# Nanobody variants against a strand-and-loop surface of LhpH

The binder covered a patch of trans-3-hydroxy-L-proline dehydratase (LhpH) from Colwellia psychrerythraea where strands and loops from near both ends of the chain meet. The surface mixes hydrophobic and charged side chains with stretches of accessible backbone.

Target sequence: MTKNIAQAAVKFEQWQPKIEQESYLTINSLECHTGGEPLRIITSGFPVLKGNTILAKANDCKQNYDQLRRALMFEPRGHADMYGAIITDAERDDSHFGAVFIHNEGYSSMCGHAVIALTKTAVESGVVARTGDVTQVVIDVPCGQIYAMAYSHNNVVKHVSFQCVPSFVYAKDQQVEVDGIGMVQFDIAYGGAFYAYVQASSLGLSLVPEQQEKLIAYGRKIKQAIIPQFEINHPTTAELSFLYGVIFIDDSPNQDVHSRNVCIFADGELDRSPTGSGVSGRIALHHAKQQIVLNETITIESILASSFSVRAIETVCFAGFDAVIPEVTGDAYVCGKGQWFINAEDPLKYGFLLR

Starting nanobody (VHH, 124 residues): QVQLVESGGGLVQAGGSLRLSCAASRYDFDSYAMAWFRRAPGKEREFVAAIFRTGKKTYYADSVKGRFTISRDHAKNTVSLQMNSLRPEDTAVYYCAIKWGWGYDSTPDQYDEWGQGTRVTVSA

Predicted structure:
């Protein structure tokens, strides 16, 4: 038994909403990060989402419970650039479970850092029974079915890999004039979302935490300059036909890794991880530029010097594009368990953001 | 998808009693309020009774106060409606409903899920 740090602490620890005080709702979570990018895994207390597909469940959340997303993603329960997953029943008979992805700006169809954290925790919690040192986990997400592999040593999941969607170059060697910055050179690639890839050094940017405000400001400006001048058309899925973000690329001070990525996505969110869909688009670019061969693994750092590894495992033709299938590998850590109270009488119950 | 399942309906003489039950095994009663509504032939759904997610507060339509008692069994994930001193005007299809969040509501549109209904017929 753990002794409390003071006599008074015993009663503070024992606090619960009073049974006669029906203004409190309780939501439970498992708190993770993948390479520094947070994942709040919501496990109970949230409404049961309606729909026969994960996409339909995500739409039900957006239409009927979006204030709950804000309550869990915004201050004081969450923070700027917060990310979460709502656990659901599987959509498909051969999947283990489903997940709806939420964040400060809304909803995502796929999230690589979330897949890594969900896969680790699914194996370690017993949602998926171990099948040896390598265990397959199958997750239904809004964009489809994800097959992930959990790699264990001594019953601890050490890393997770998953295969990404067909990833391809959309446009190379583009440029745009950006007000207050100048001429910006970029490529557009798809790795689960469309990104504009920009060499950071060409703009005098450094991919370090101290420049996070400048990186966000530049990412927003560049994205807003590209959108009216370039039409983004996903070849099979109209809902994916948008520029999601800007990824700044630079060399790493660590000579043991390939490079560094910093993704500014949605409306100015900064990914603390190397961005799974971002490194997937990069491997497609590198393959198309003949800078890598199939099954050649590169390691890409985030702004925090955490890393993903990525390789192209095969080539495919995807709706007329020369695409590759990426495999992304990363690590996740459980950093907490949460019990969150939402009080109906709290005028700030649905949260707030101060940027 | 998760269903609410009502049972206990049937034919009864005026002045008799029935006990309705609603199974809601997939729902966390700590997060949902439970209610009974009814629809008589040719009429709109009307509120009958509700019980808060804690089980401590109950609400009744004026027409059933003192005759009907709503209760729940947290261990079995069921809610019940004990209907005593039944009258012919209580004849209706009775529906179980649940609402996530705070409080209760007498308005059908505020409820998230509904059962299929169980028929109660009270003969003169």

All structures and outcomes here were computed, and none was measured in a laboratory. Residues are numbered sequentially along each chain, not by an antibody scheme. Each step altered the baseline, meaning the best design so far, and was compared with it. The first baseline, the starting nanobody, could not be placed reliably on the target.

## The CDR3 loop

Step 1 made W100V+E113A in the binder's CDR3, shrinking an aromatic and an acidic side chain whose contacts were unknown. With these changes, the complex was predicted to form less readily. The variant had no reliable placement either, so no contacts could explain the decline.

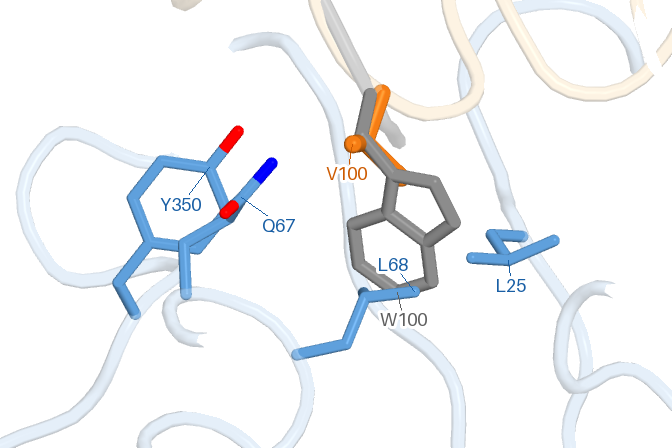
W100V, with the old binder laid onto the new pose, showing the old side chain in gray, the new one in orange and target L25, Q67, L68 and Y350 in blue. The close-ups each come from a single predicted structure, whose polar contacts are dashed; the discussion ignores those that don't recur across predictions.

Step 2 introduced W102M+E113H, again at CDR3 positions with no assignable partners. The pair weakened predicted affinity for the target. The binding geometry remained uncertain, and the effects of the two changes could not be separated.

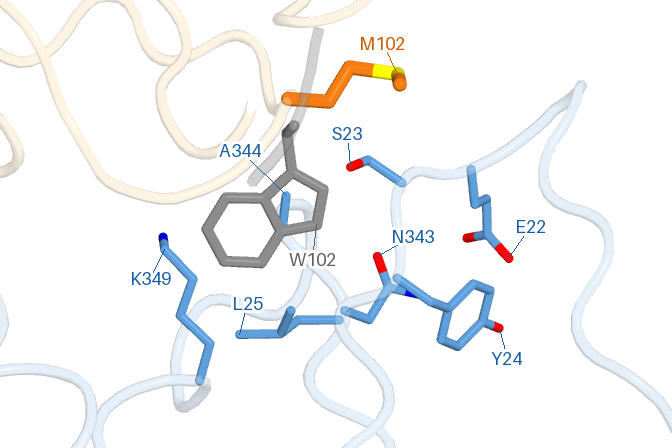
W102M, shown with target E22, S23, Y24, L25, N343, A344 and K349.

Step 3 tested W102Y alone, exchanging the same unplaced tryptophan for a smaller aromatic residue. Modelled binding went down, and the starting design remained the baseline. This suggested a preference for tryptophan at binder position 102, although there was no dependable structure to show why.

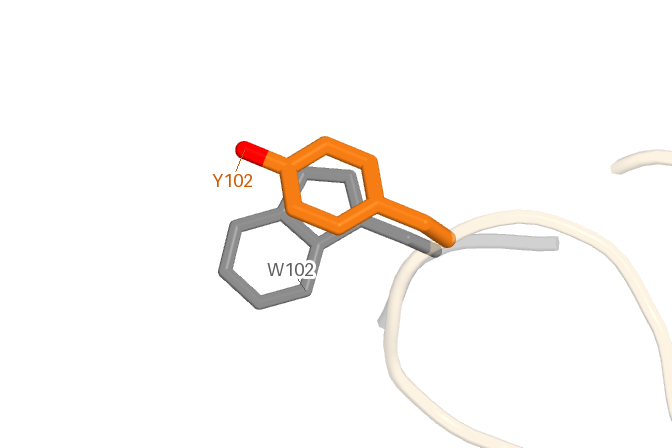
W102Y, with the old binder laid onto the new pose.

## CDR2 and the end of CDR3

Step 4 combined K56G in CDR2 with E113Y in CDR3, replacing charged residues whose partners were undefined. The complex was predicted to form more readily, and this variant became the baseline.

The nanobody now had a defined position. Its Y113 hydrogen-bonded to the backbone of target V48 and lay against target K50, while its G56 only grazed target I19 and E20. Tyrosine plausibly suited this site because its ring can rest on the hydrocarbon part of a lysine while its hydroxyl reaches a peptide group. Removing binder K56 may also have relieved crowding, and neither change could be credited alone.

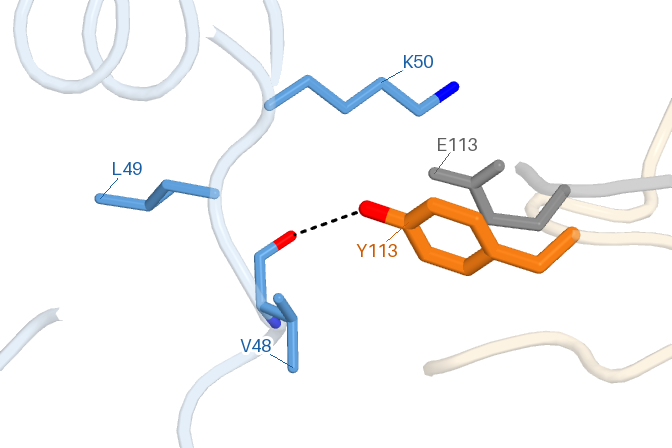
E113Y, shown with target V48, L49 and K50.

Step 5 made F52N in CDR2, where the phenylalanine had rested against target Q21 and E22. The change left predicted affinity about as it was and was not kept. Binder N52 touched target E22 and hydrogen-bonded to it. Elsewhere, binder Q1, R26 and Y27 gained contacts, while binder S31 lost its contact with target G45 and binder W102 lost interactions with target I342 and Y350. The gains and losses may have cancelled.

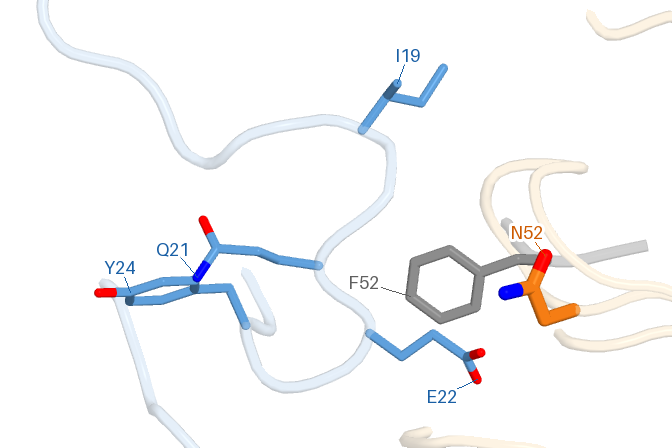
F52N, shown with target I19, Q21, E22 and Y24.

Step 6, F52K, replaced the same ring beside target Q21 and E22 with a positively charged side chain. Computed binding stayed roughly level, and the baseline was unchanged. The lysine lay against target E22 without forming a salt bridge. Binder T54 gained a hydrogen bond to that glutamate, but binder K57 and Y59 lost interactions with it. The ring appeared dispensable, and an opposite charge near the glutamate brought no evident benefit.

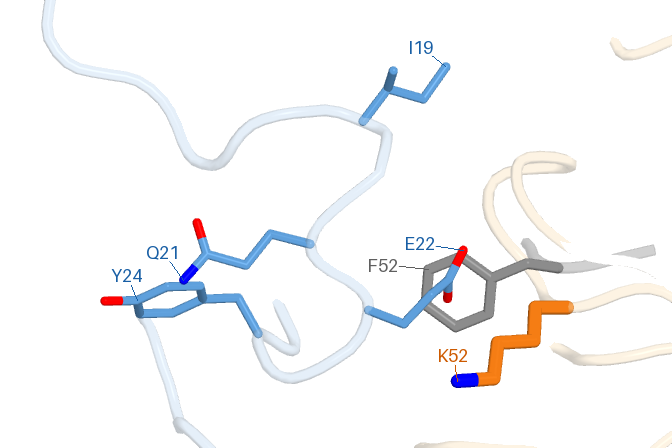
F52K, shown with target I19, Q21, E22 and Y24.

Step 7 introduced R53W in CDR2. The arginine had hydrogen-bonded to the backbone of target Y24 and leaned on target L25. With tryptophan there, the complex was predicted to form far less readily, and the change was dropped. The binder no longer had a reliable placement. A rigid, bulky indole probably could not reproduce the way arginine lies along a hydrophobic side chain while reaching backbone with a polar group.

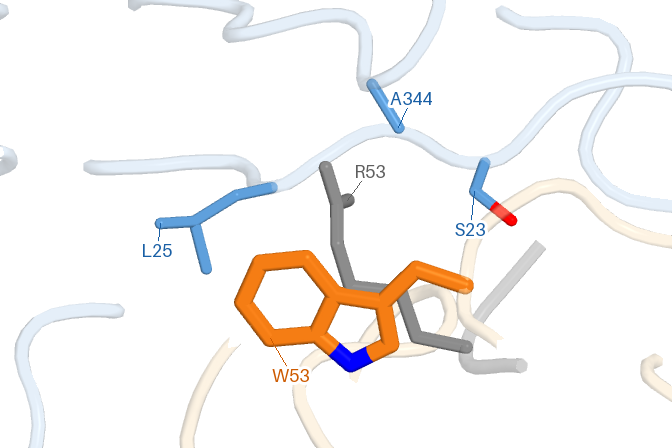
R53W, with the old binder laid onto the new pose, shown with target S23, L25 and A344.

Step 8 made G56K+Y113M. Binder G56 had lightly touched target I19 and E20, and binder Y113 had engaged target V48 and K50. Predicted binding fell sharply, so the baseline stood. The variant had no well-defined position on the target. Methionine lacks tyrosine's ring and hydroxyl, and the restored lysine needs more room than glycine, so either change could have been responsible.

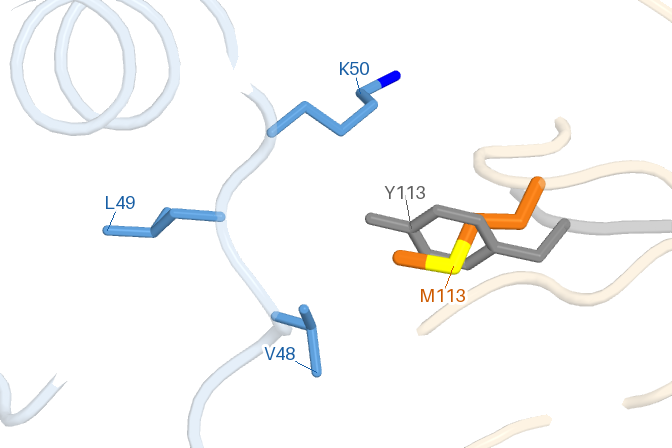
Y113M, shown with target V48, L49 and K50.

Step 9 tested F52S, again removing the ring that lay on target Q21 and E22. The complex was predicted to form more readily, and F52S joined the baseline.

Binder S52 and T54 both hydrogen-bonded to target E22, and the backbone of binder D112 gained a hydrogen bond to target K50. Bonds from binder Y59 to target E22 and from binder W102 to the backbone of target I342 were lost. Asparagine had also bonded to the glutamate, and lysine had also brought in T54, so neither feature alone explained the gain. Serine may have been small enough to allow both at once.

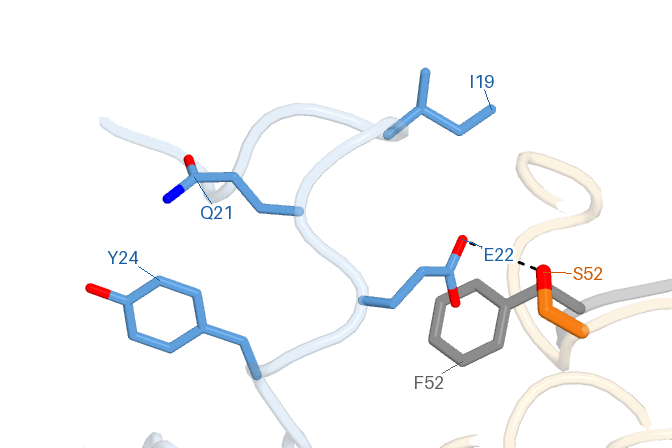
F52S, shown with target I19, Q21, E22 and Y24.

## CDR1 and CDR3 around target L25 and G45

Step 10 paired S31L in CDR1 with G101Y in CDR3. The serine had sat against target G45, and the glycine had just brushed target L25. The pair greatly weakened predicted affinity and was discarded. No trustworthy arrangement of the complex remained. Both changes added bulk close to the target, so crowding at one or both positions was a likely cause.

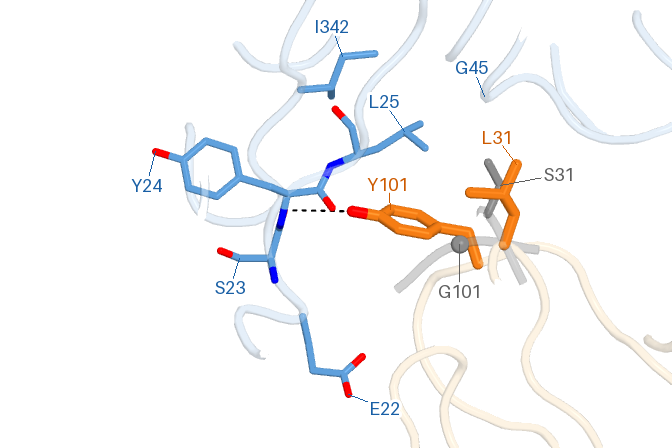
S31L+G101Y, shown with target E22, S23, Y24, L25, G45 and I342.

Step 11 made W100S in CDR3. The tryptophan had nestled among target L25, F46, P47 and L68 and hydrogen-bonded to the backbone of target G45. Modelled binding dropped steeply, and the baseline was retained. The variant could not be positioned with confidence, probably because serine was too small and polar to cover this hydrophobic patch.

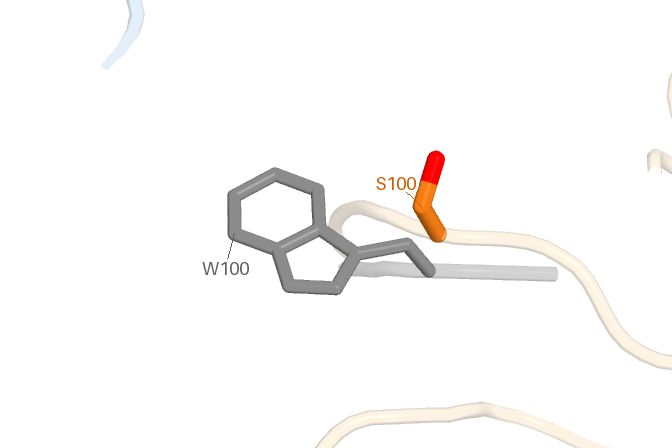
W100S, with the old binder laid onto the new pose.

Step 12 introduced S31N+W100Y, altering the binder serine beside target G45 and the tryptophan on that same patch. The complex was predicted to form far more readily, and both changes entered the baseline.

Binder Y100 kept the tryptophan's contacts, including its hydrogen bond. Binder N31 lay against target L25 and hydrogen-bonded to the backbone of target T26 and G45. In addition, binder Y27 gained a hydrogen bond to target D89, and binder R53 settled against target Y24. An asparagine amide can both donate and accept hydrogen bonds, which may have let it bridge neighboring stretches of backbone. Its contribution was not isolated from that of the tyrosine, however.

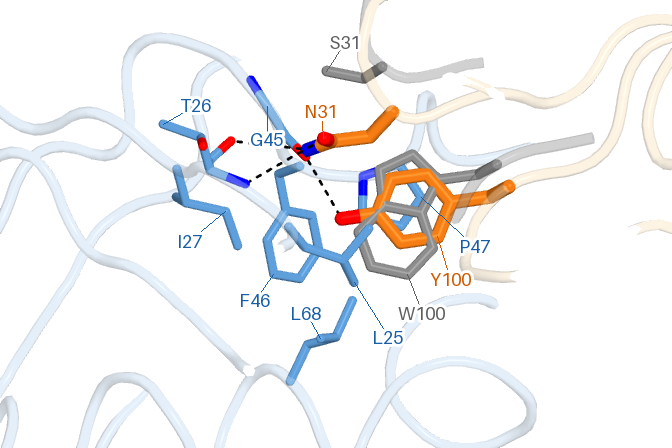
S31N+W100Y, shown with target L25, T26, I27, G45, F46, P47 and L68.

Step 13 made N31Y+W102I. Binder N31 had linked target T26 and G45. Binder W102 had hydrogen-bonded to the backbone of target S23 and contacted target S23, L25, I342, A344, K349 and Y350. Predicted affinity was much weaker, and the pair was not carried forward. The binder's placement became uncertain. Tyrosine may have been too large for the asparagine's site, isoleucine may have failed to replace the broad indole surface, or both.

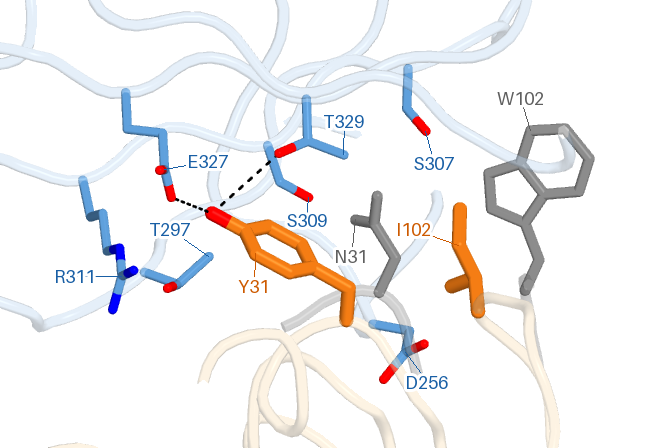
N31Y+W102I, with the old binder laid onto the new pose, shown with target D256, T297, S307, S309, R311, E327 and T329.

## The rim near target S44 and K50

Step 14 combined D28H in CDR1 with D112R in CDR3. Binder D28 had made only glancing contact with target S44 and G45, and the backbone of binder D112 had hydrogen-bonded to target K50. Computed binding went down, and the baseline was kept.

Binder H28 rested on target S44. Binder R112 preserved the backbone bond, formed a salt bridge with target D60 and hydrogen-bonded to target Y65, but it also brought positive charge close to target K50. That repulsion may have outweighed the added contacts, although a cost from D28H could not be excluded.

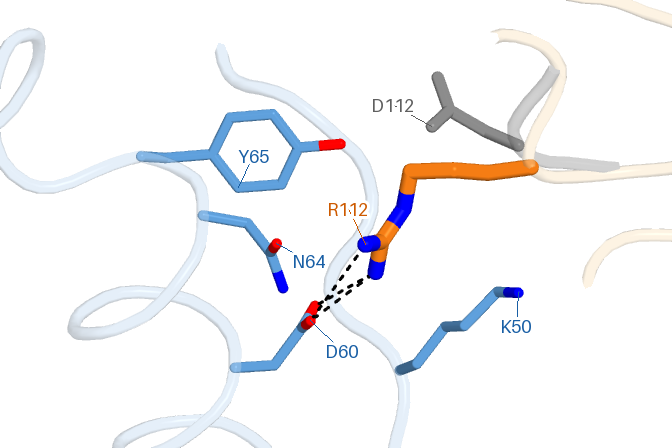
D112R, shown with target K50, D60, N64 and Y65.

## The interface as a whole

The best design in the series was the step 12 variant, which carried S31N+F52S+K56G+W100Y+E113Y. It was predicted to bind far better than the start, and its interface was modelled with confidence.

Final sequence: QVQLVESGGGLVQAGGSLRLSCAASRYDFDNYAMAWFRRAPGKEREFVAAISRTGGKTYYADSVKGRFTISRDHAKNTVSLQMNSLRPEDTAVYYCAIKYGWGYDSTPDQYDYWGQGTRVTVSA

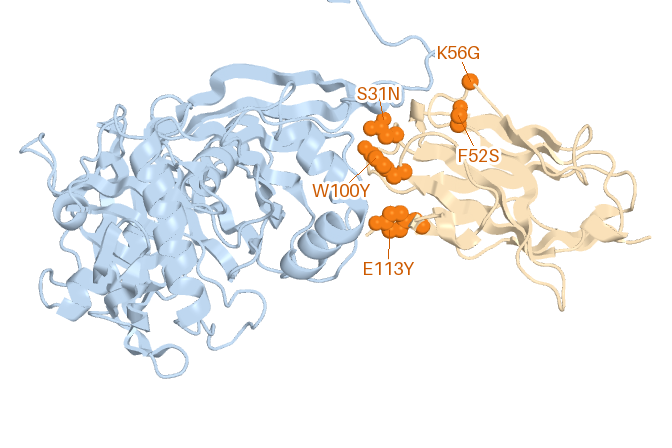
The whole final complex, with the target in pale blue, the binder in pale orange and the side chains that differ from the start as orange spheres.

The predictions favored a binder that covered this target's hydrophobic patches with aromatic CDR3 residues that also hydrogen-bonded to its backbone. Tyrosine or tryptophan at binder position 100 suited the patch formed by target L25, F46, P47 and L68. Tryptophan at binder position 102 spanned target L25 and the C-terminal segment, and tyrosine at position 113 lay along target V48 and K50.

Around these, the favored binder residues were mostly polar: arginine at position 53 and asparagine at 31 to reach target backbone, and a small serine at 52, alongside T54, to engage target E22. Glycine at 56 was favored together with Y113, and N31 together with Y100, so the evidence for each pair was joint.

The predictions disfavored a small side chain at binder position 100 and the tested replacements of W102 and R53. Less certainly, since the changes came in pairs, they also argued against bulk at binder positions 31 and 101, lysine at 56, and a positive charge at 112 beside target K50.